Target, an Apple domain of human plasma kallikrein: CHRDIYKGVDMRGVNFNVSKVSSVEECQKRCTSNIRCQFFSYATQTFHKAEYRNNCLLKYSPGGTPTAIKVLSNVESGFSLKPC

Starting antibody Fv, numbered sequentially along each chain: VH: EVQLVESGGGLVQPGGSLRLSCAASGFTVSDSEMNWVRQAPGKGLEWVGEITDYFPLITTHYAESVKGRFTISRDDSKNSLYLQMNSLKTEDTAVYYCARIGIPYRDRNDPNPYMAPWGQGTTVTVSS VL: DIVMTQTPLSLSVTPGQPASISCKSSQSLLLSNGSSNLNWVLQKPGQSPQRLIYELSNRDSGVPDRFSGSGSGTDFTLKISRVEAEDVGVYYCMQDEDTVTFGQGTKLEIK

The two are predicted to dock like this:
């Protein structure tokens, strides 16, 4: 069970859902409520490119963990809380 | 070494087509916001369009003056950016630059992700 | 579109004297961290453009500390504390938060 929110990173995987949310906590809640979602990435309100701000990207991978961790400013990532 | 090299410029008649290429080295194009910017003789810089890819989530945008006529594309296997220009007009005459504008992903193959490289430009002349 | 308006469009400066270029944006570029999405680009004669300053006040690598950027939301200034011969060229402000737009450019010349 991984409750932490990791700042400055994009957890890479298969994106299957994109939606606008007002906080990283809401993005984690959406991932936790979605049976397919294993982890997520969230573009904060300070993200450089305005079009991407507040995007919540729900993701999975065949191995159940991100396929890569990429460093990017104003992105926050985390895991589904389902295992908790 | 971070570098952008444009090619494919030339002389073309109004209504014609031309395809510009931009080869990148020293960083990964797909980790970057990539742009085409042009400069008409004696004029200032004019943004032409962008291709952006975060998460991944690809978006493209174009200046109103070129929308519907120009298309930006990317070939990640060649680390290259392209500008397809159709229905060219005399007002499209310019030096065309490719540039990294914006904040890229930090990558071990990109030792300075805050660099904002521009190419040397390629000249497009549209005249009868 | 976010319109960027520069003043002056031309500037002639004695070497060693300061220079100041203004830029106004039609929409706020203010970030929630208090900075702004405003960049400065220089095109020296016969060369490709090069960025000098990003995100309001951060100098790119290799840019001398005599260059400084400042401003608030919609009003921005590039200052050169002591102009040198190598500073000649055309200076553009640029926003890259919502597409990309440039100011008209300010031509800096040595008197």
């Amino acid at each position: 069970c991984h409750r932490d929110i990791y700042k400055g990173v994009d957890m890479r995987g298969v994106n299957f859902n994109v939606s606008k949310v007002s906080s990283v906590e809401e993005c984690q809640k959406r991932c936790t409520s979605n049976i397919r979602c294993q982890f997520f990435s969230y573009a904060t309100q300070t993200f450089h490119k305005a079009e991407y701000r507040n995007n919540c990207l729900l993701k999975y991978s065949p191995g159940g963990t991100p396929t890569a961790i990429k460093v990017l400013s104003n992105v926050e990532s985390g895991f589904s809380l389902k295992p908790c | 070494e971070v570098q952008l090299v444009e090619s494919g410029g030339g002389l073309v008649q109004p209504g014609g087509s031309l395809r510009l290429s931009c080869a990148a080295s020293g960083f990964t194009v797909s980790d970057s916001e990539m742009n085409w910017v042009r400069q008409a003789p004696g004029k200032g810089l004019e943004w032409v369009g962008e291709i952006t890819d975060y998460f991944p989530l690809i978006t493209t945008h174009y200046a109103e003056s070129v929308k519907g006529r120009f298309t930006i594309s990317r070939d990640d296997s060649k680390n290259s950016l392209y500008l397809q220009m159709n229905s060219l007009k005399t007002e499209d005459t310019a030096v065309y630059y490719c540039a990294r504008i914006g904040i890229p992903y930090r990558d071990r193959n990109d030792p300075n992700p805050y660099m904002a490289p521009w190419g040397q430009g390629t000249t497009v002349t549209v005249s009868s | 579109d976010i319109v960027m308006t520069q003043t002056p469009l031309s500037l002639s400066v004695t070497p060693g004297q300061p220079a100041s270029i203004s830029c106004k944006s039609s929409q706020s570029l203010l970030l929630s961290n208090g900075s702004s999405n405003l960049n400065w680009v220089l095109q020296k004669p016969g060369q490709s453009p090069q960025r000098l300053i990003y995100e309001l006040s951060n100098r790119d690598s290799g840019v001398p500390d005599r260059f400084s950027g400042s401003g608030s939301g919609t009003d921005f200034t590039l200052k050169i504390s002591r102009v040198e011969a190598e500073d000649v060229g055309v200076y553009y402000c640029m926003q890259d938060e919502d597409t990309v737009t440039f100011g008209q450019g300010t031509k800096l010349e040595i008197k």

All structures and binding outcomes here were predicted by computer, not measured experimentally.

## Mutant 1

VH p.Arg106Tyr/VL p.Asp98Asn left predicted binding unchanged, so the starting design remained the incumbent. In CDR-H3, both arginine and tyrosine lay against target Val71 and kept a hydrogen bond between backbones, which needs no particular side chain. VL residue 98, in CDR-L3, made no lasting contact in either form.

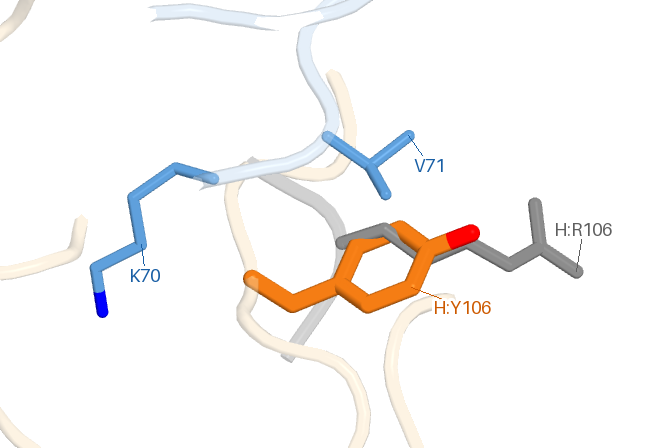
VH p.Arg106Tyr beside target Lys70 and Val71, with the old side chain gray, the new one orange and target residues blue. Only one of the repeated predictions is pictured each time, with dashes for its possible hydrogen bonds; the text goes by what most predictions agree on, which may be fewer bonds.

## Mutant 2

VL p.Glu97Asp reduced predicted binding and was discarded. This CDR-L3 residue kept its backbone bond to target Ala50 and its salt bridge to target Arg53, but stopped packing against that arginine. Aspartate has the same charge with one less methylene, so reach probably mattered.

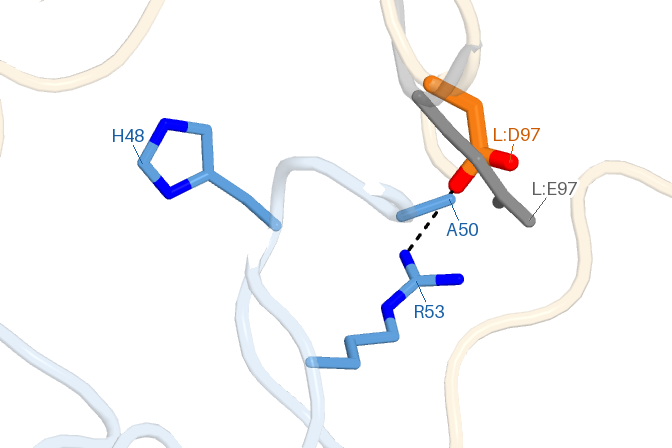
VL p.Glu97Asp with target His48, Ala50 and Arg53.

## Mutant 3

VL p.Asp96Gln, also in CDR-L3, caused a large predicted loss and was dropped. Glutamine kept the backbone bond to target Lys49 but replaced the hydrogen bonds to target His48 with packing. VH Glu33 also lost its salt bridge to target Lys49, suggesting that glutamine disturbed the surrounding polar network.

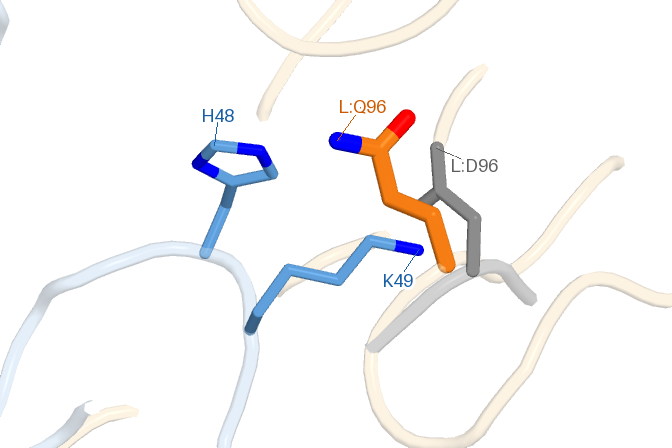
VL p.Asp96Gln beside target His48 and Lys49.

## Mutant 4

VH p.Pro56Asn improved predicted binding and became the incumbent. In CDR-H2, a backbone hydrogen bond to target Asn15 gave way to a hydrogen bond to target Arg12. The polar amide may have helped, as may release from proline's rigid ring.

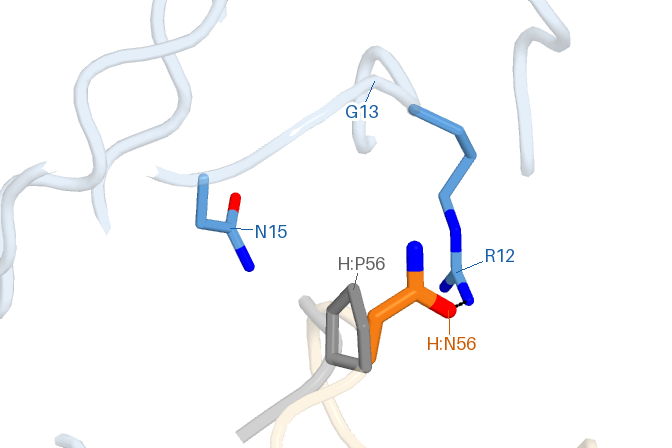
VH p.Pro56Asn with target Arg12, Gly13 and Asn15.

## Mutant 5

VH p.Tyr54Ile came out far behind in the prediction and was rejected. The CDR-H2 tyrosine had rested against target Phe47, Tyr52 and Leu72. Isoleucine missed the leucine, and the salt bridge from VH Glu33 to target Lys49 disappeared. A short, branched side chain apparently fitted this patch less well than a broad ring.

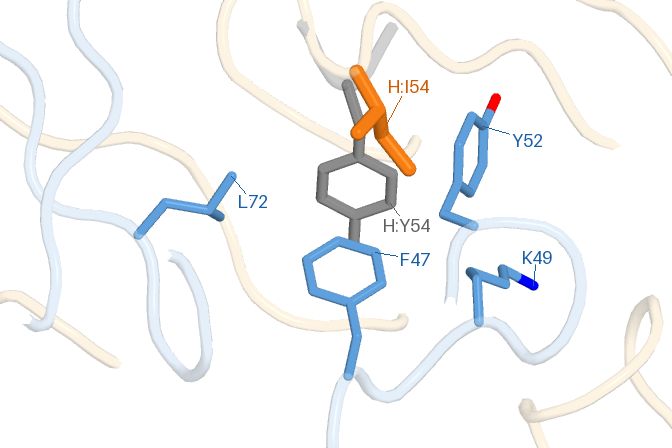
VH p.Tyr54Ile among target Phe47, Lys49, Tyr52 and Leu72.

## Mutant 6

VL p.Asp96Asn had a neutral predicted effect and was not kept. The backbone bond to target Lys49 survived, while the hydrogen bonds to target His48 vanished. Neither those lost bonds nor the negative charge therefore seemed essential, and their absence alone could not explain the glutamine result.

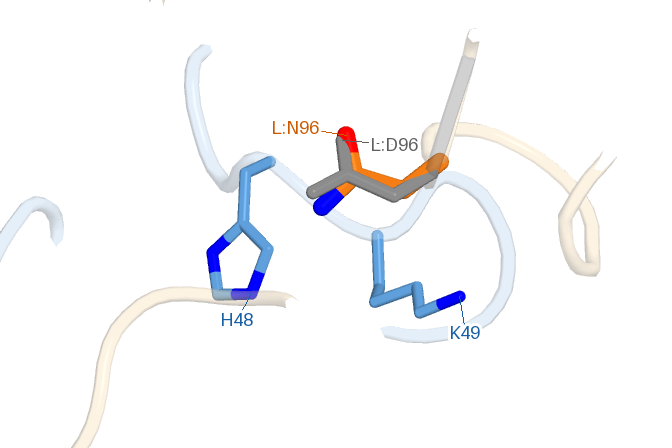
VL p.Asp96Asn beside target His48 and Lys49.

## Mutant 7

VH p.Asn56Gly/p.Leu57Ile gave a slight predicted gain, and both changes entered the incumbent. VH residue 56 lost its hydrogen bond to target Arg12. VH residue 57 gave up a backbone bond to target Tyr52 and packing against target Leu57. Both new residues only grazed the target, so the contacts did not explain the gain, and neither change could be credited alone.

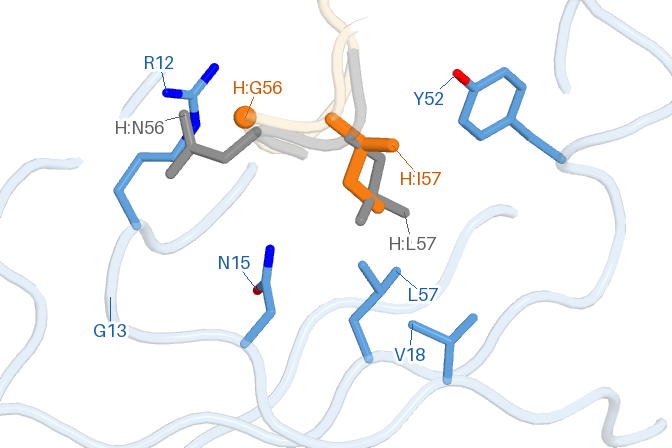
VH p.Asn56Gly/p.Leu57Ile with target Arg12, Asn15, Tyr52 and Leu57.

## Mutant 8

VH p.Tyr54Ile/VL p.Ser32Gln was far inferior by the score, and the incumbent stood. Isoleucine again missed target Leu72, although it met target Lys49. In CDR-L1, glutamine retained serine's contact with target Gln45 and added target Thr46. Given mutant 5, isoleucine was the likelier cause of the loss.

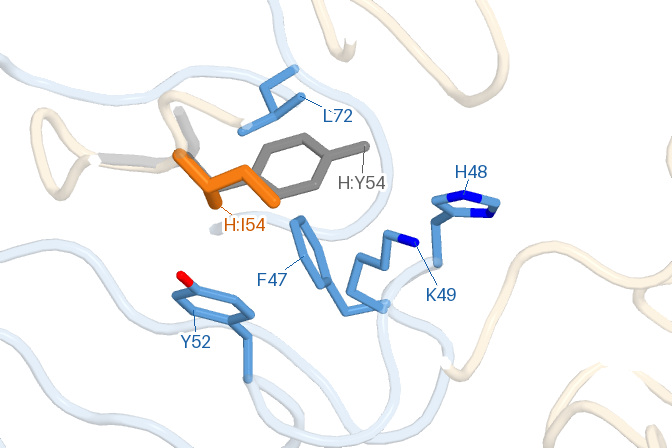
VH p.Tyr54Ile with target Phe47, His48, Lys49, Tyr52 and Leu72.

## Mutant 9

VH p.Arg106Tyr alone came out level in the prediction and was not adopted. Packing and backbone bonding to target Val71 again persisted, supporting the inference that this contact did not depend on arginine's charge.

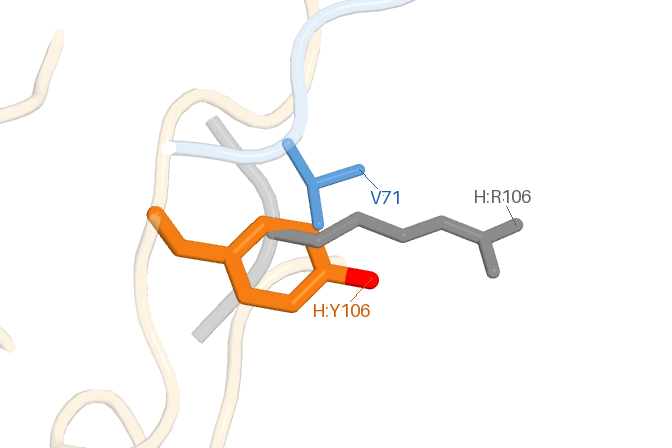
VH p.Arg106Tyr beside target Val71.

## Mutant 10

With VH p.Tyr54Leu, predicted binding was slightly reduced, so tyrosine stayed. Leucine met target Phe47, Lys49 and Tyr52 but missed target Leu72, and VH Glu33 lost its salt bridge. These contacts resembled isoleucine's and did not explain the much smaller penalty. Leucine branches farther from the backbone, which may have made it easier to accommodate.

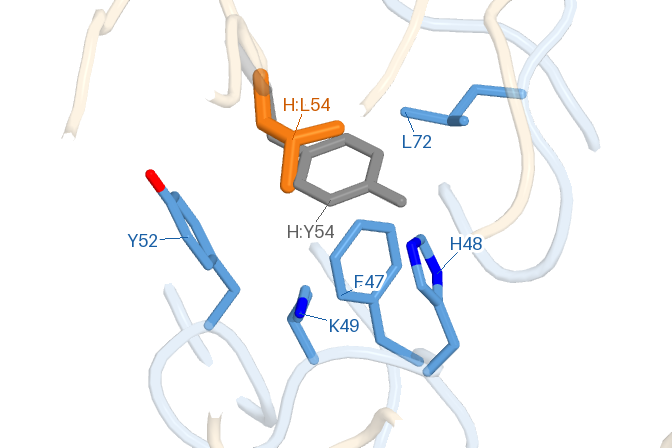
VH p.Tyr54Leu among target Phe47, His48, Lys49, Tyr52 and Leu72.

## Mutant 11

The predicted effect of VL p.Glu97Tyr was strongly negative, and glutamate was retained. Tyrosine merely brushed target His48 and Arg53, forfeiting both the salt bridge and the backbone bond to target Ala50. Together with mutant 2, this suggested that the site favored a long, acidic side chain.

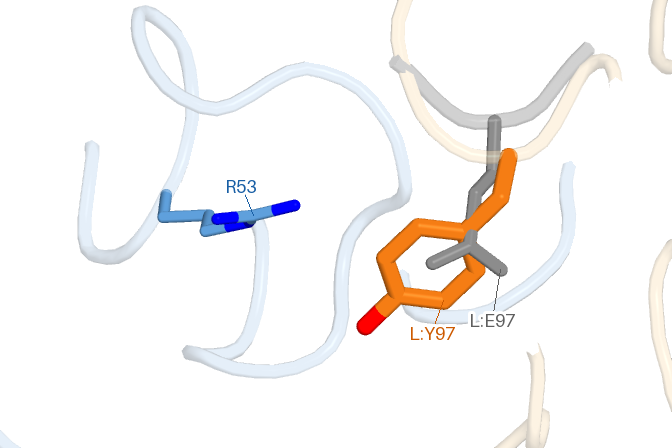
VL p.Glu97Tyr near target Arg53, with the old binder superimposed on the new pose.

## Mutant 12

VH p.Val29Ile made no appreciable difference to predicted binding and was set aside. Neither side chain held a contact with the target from this CDR-H1 position, consistent with the neutral result.

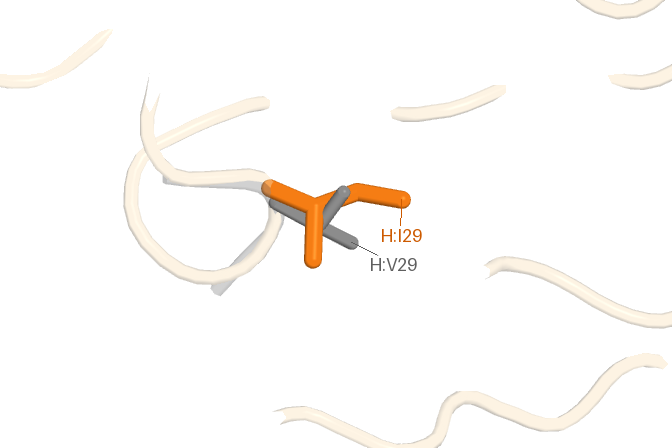
VH p.Val29Ile, with no target residue near enough to show.

## Mutant 13

VH p.Glu50Trp greatly reduced predicted binding and was rejected. The CDR-H2 glutamate had formed a salt bridge with target Lys49, despite lying near the like charge of target Glu51. Tryptophan only packed against the lysine, and VL Asp96 lost its bonds to target His48. Losing the charge pair and adding bulk probably outweighed any relief from repulsion.

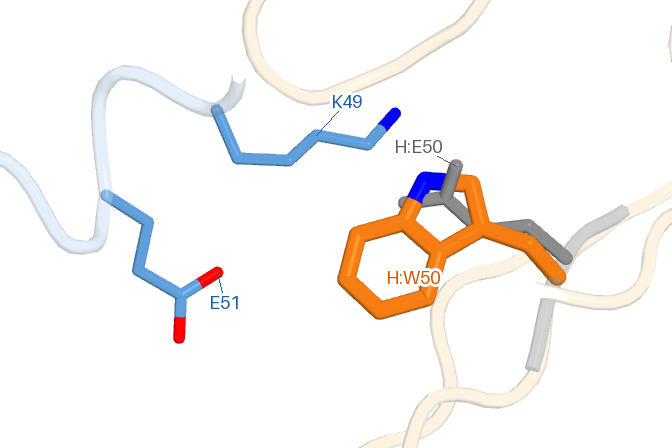
VH p.Glu50Trp beside target Lys49 and Glu51.

## Mutant 14

VH p.Thr59Met/VL p.Asp96Tyr was about equal by the score, leaving the incumbent in place. In CDR-H2, methionine exchanged a hydrogen bond to target Tyr52 for packing against target Glu51 and Tyr52. VL Tyr96 lay against target His48 and kept the backbone bond to target Lys49, just as glutamine had. Bulk alone thus seemed an unlikely explanation for mutant 3, although the paired changes here could have offset each other.

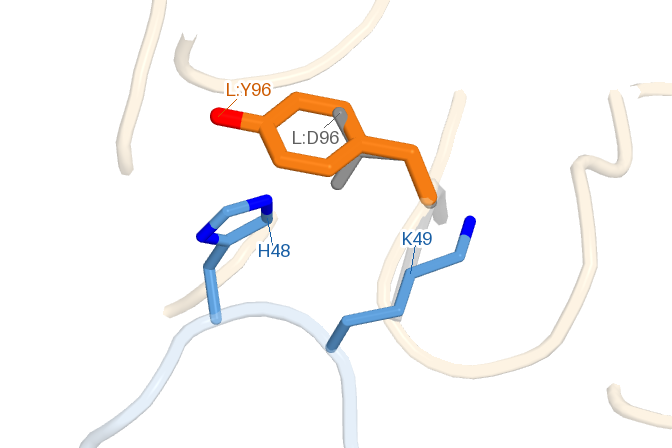
VL p.Asp96Tyr with target His48 and Lys49.

## Mutant 15

VL p.Leu31Ser came out slightly ahead in the prediction and became the incumbent. The CDR-L1 leucine had only skimmed target Arg53, and serine made no stable contact. Neighboring VL Leu30, however, now settled against target Thr46 and Arg53, and VH Thr52 regained a hydrogen bond to target Tyr52. The benefit was probably indirect, with the smaller residue letting the loop sit differently.

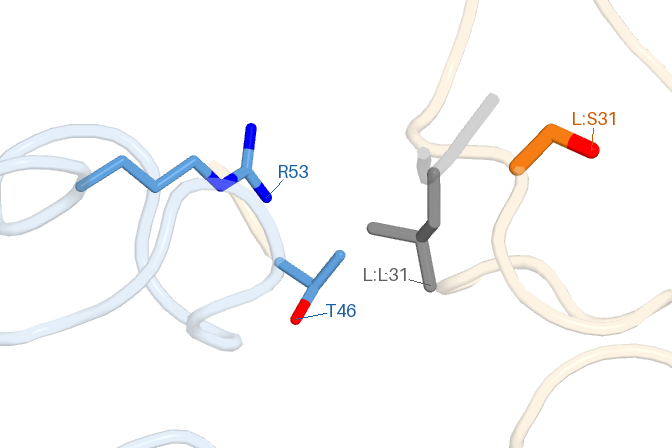
VL p.Leu31Ser near target Thr46 and Arg53.

## Mutant 16

VH p.Thr59Tyr produced a large predicted loss and was discarded. In place of threonine's hydrogen bond to target Tyr52, the new ring packed against target Glu51 and Tyr52, and its residue hydrogen-bonded to the backbone of target Glu51. Elsewhere, VH Glu33, VH Phe55 and VL Leu30 lost packing against target Lys49, Ser41 and Thr46, respectively. Since flexible methionine had been tolerated in a pair, the rigid ring may have gained local contacts at the expense of the wider fit.

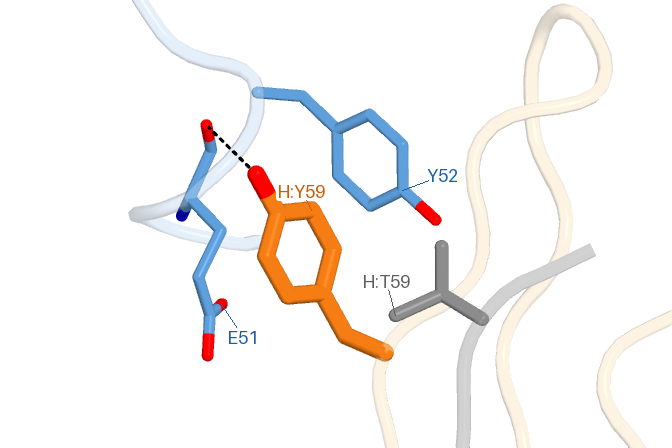
VH p.Thr59Tyr beside target Glu51 and Tyr52.

## The final design

Mutant 15 was the best overall. It carried VH p.Pro56Gly/p.Leu57Ile and VL p.Leu31Ser, and its predicted binding was greatly improved over the start.

Final sequence: VH: EVQLVESGGGLVQPGGSLRLSCAASGFTVSDSEMNWVRQAPGKGLEWVGEITDYFGIITTHYAESVKGRFTISRDDSKNSLYLQMNSLKTEDTAVYYCARIGIPYRDRNDPNPYMAPWGQGTTVTVSS VL: DIVMTQTPLSLSVTPGQPASISCKSSQSLLSSNGSSNLNWVLQKPGQSPQRLIYELSNRDSGVPDRFSGSGSGTDFTLKISRVEAEDVGVYYCMQDEDTVTFGQGTKLEIK

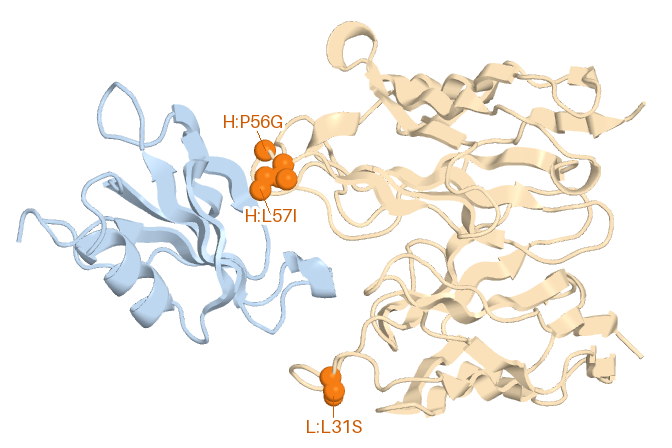
The final complex, with the target pale blue, the binder pale orange and side chains differing from the start as orange spheres.

The predictions favored an aromatic center. VH Tyr54 covered target Phe47, Tyr52 and Leu72 and outperformed both aliphatic replacements. VH Phe55 packed broadly beside it, while VH Tyr105 hydrogen-bonded to target Asp10 and Arg12, although neither position was varied.

Around this center, acidic side chains met the target's basic ones. VH Glu33 and Glu50 paired with target Lys49, VH Asp31 with target Lys70, and VL Glu97 with target Arg53. Of these, VH 50 and VL 97 were tested, and both did best as glutamate. The predicted gains came at positions making little direct contact, favoring glycine with isoleucine at VH 56 and 57 and a small serine at VL 31.

The predictions argued against isoleucine at VH 54, large aromatic residues at VH 50, VH 59 or VL 97, a shorter acid at VL 97, and glutamine at VL 96. They favored preserving the aromatic packing and charge pairs while adjusting the loop residues next to them.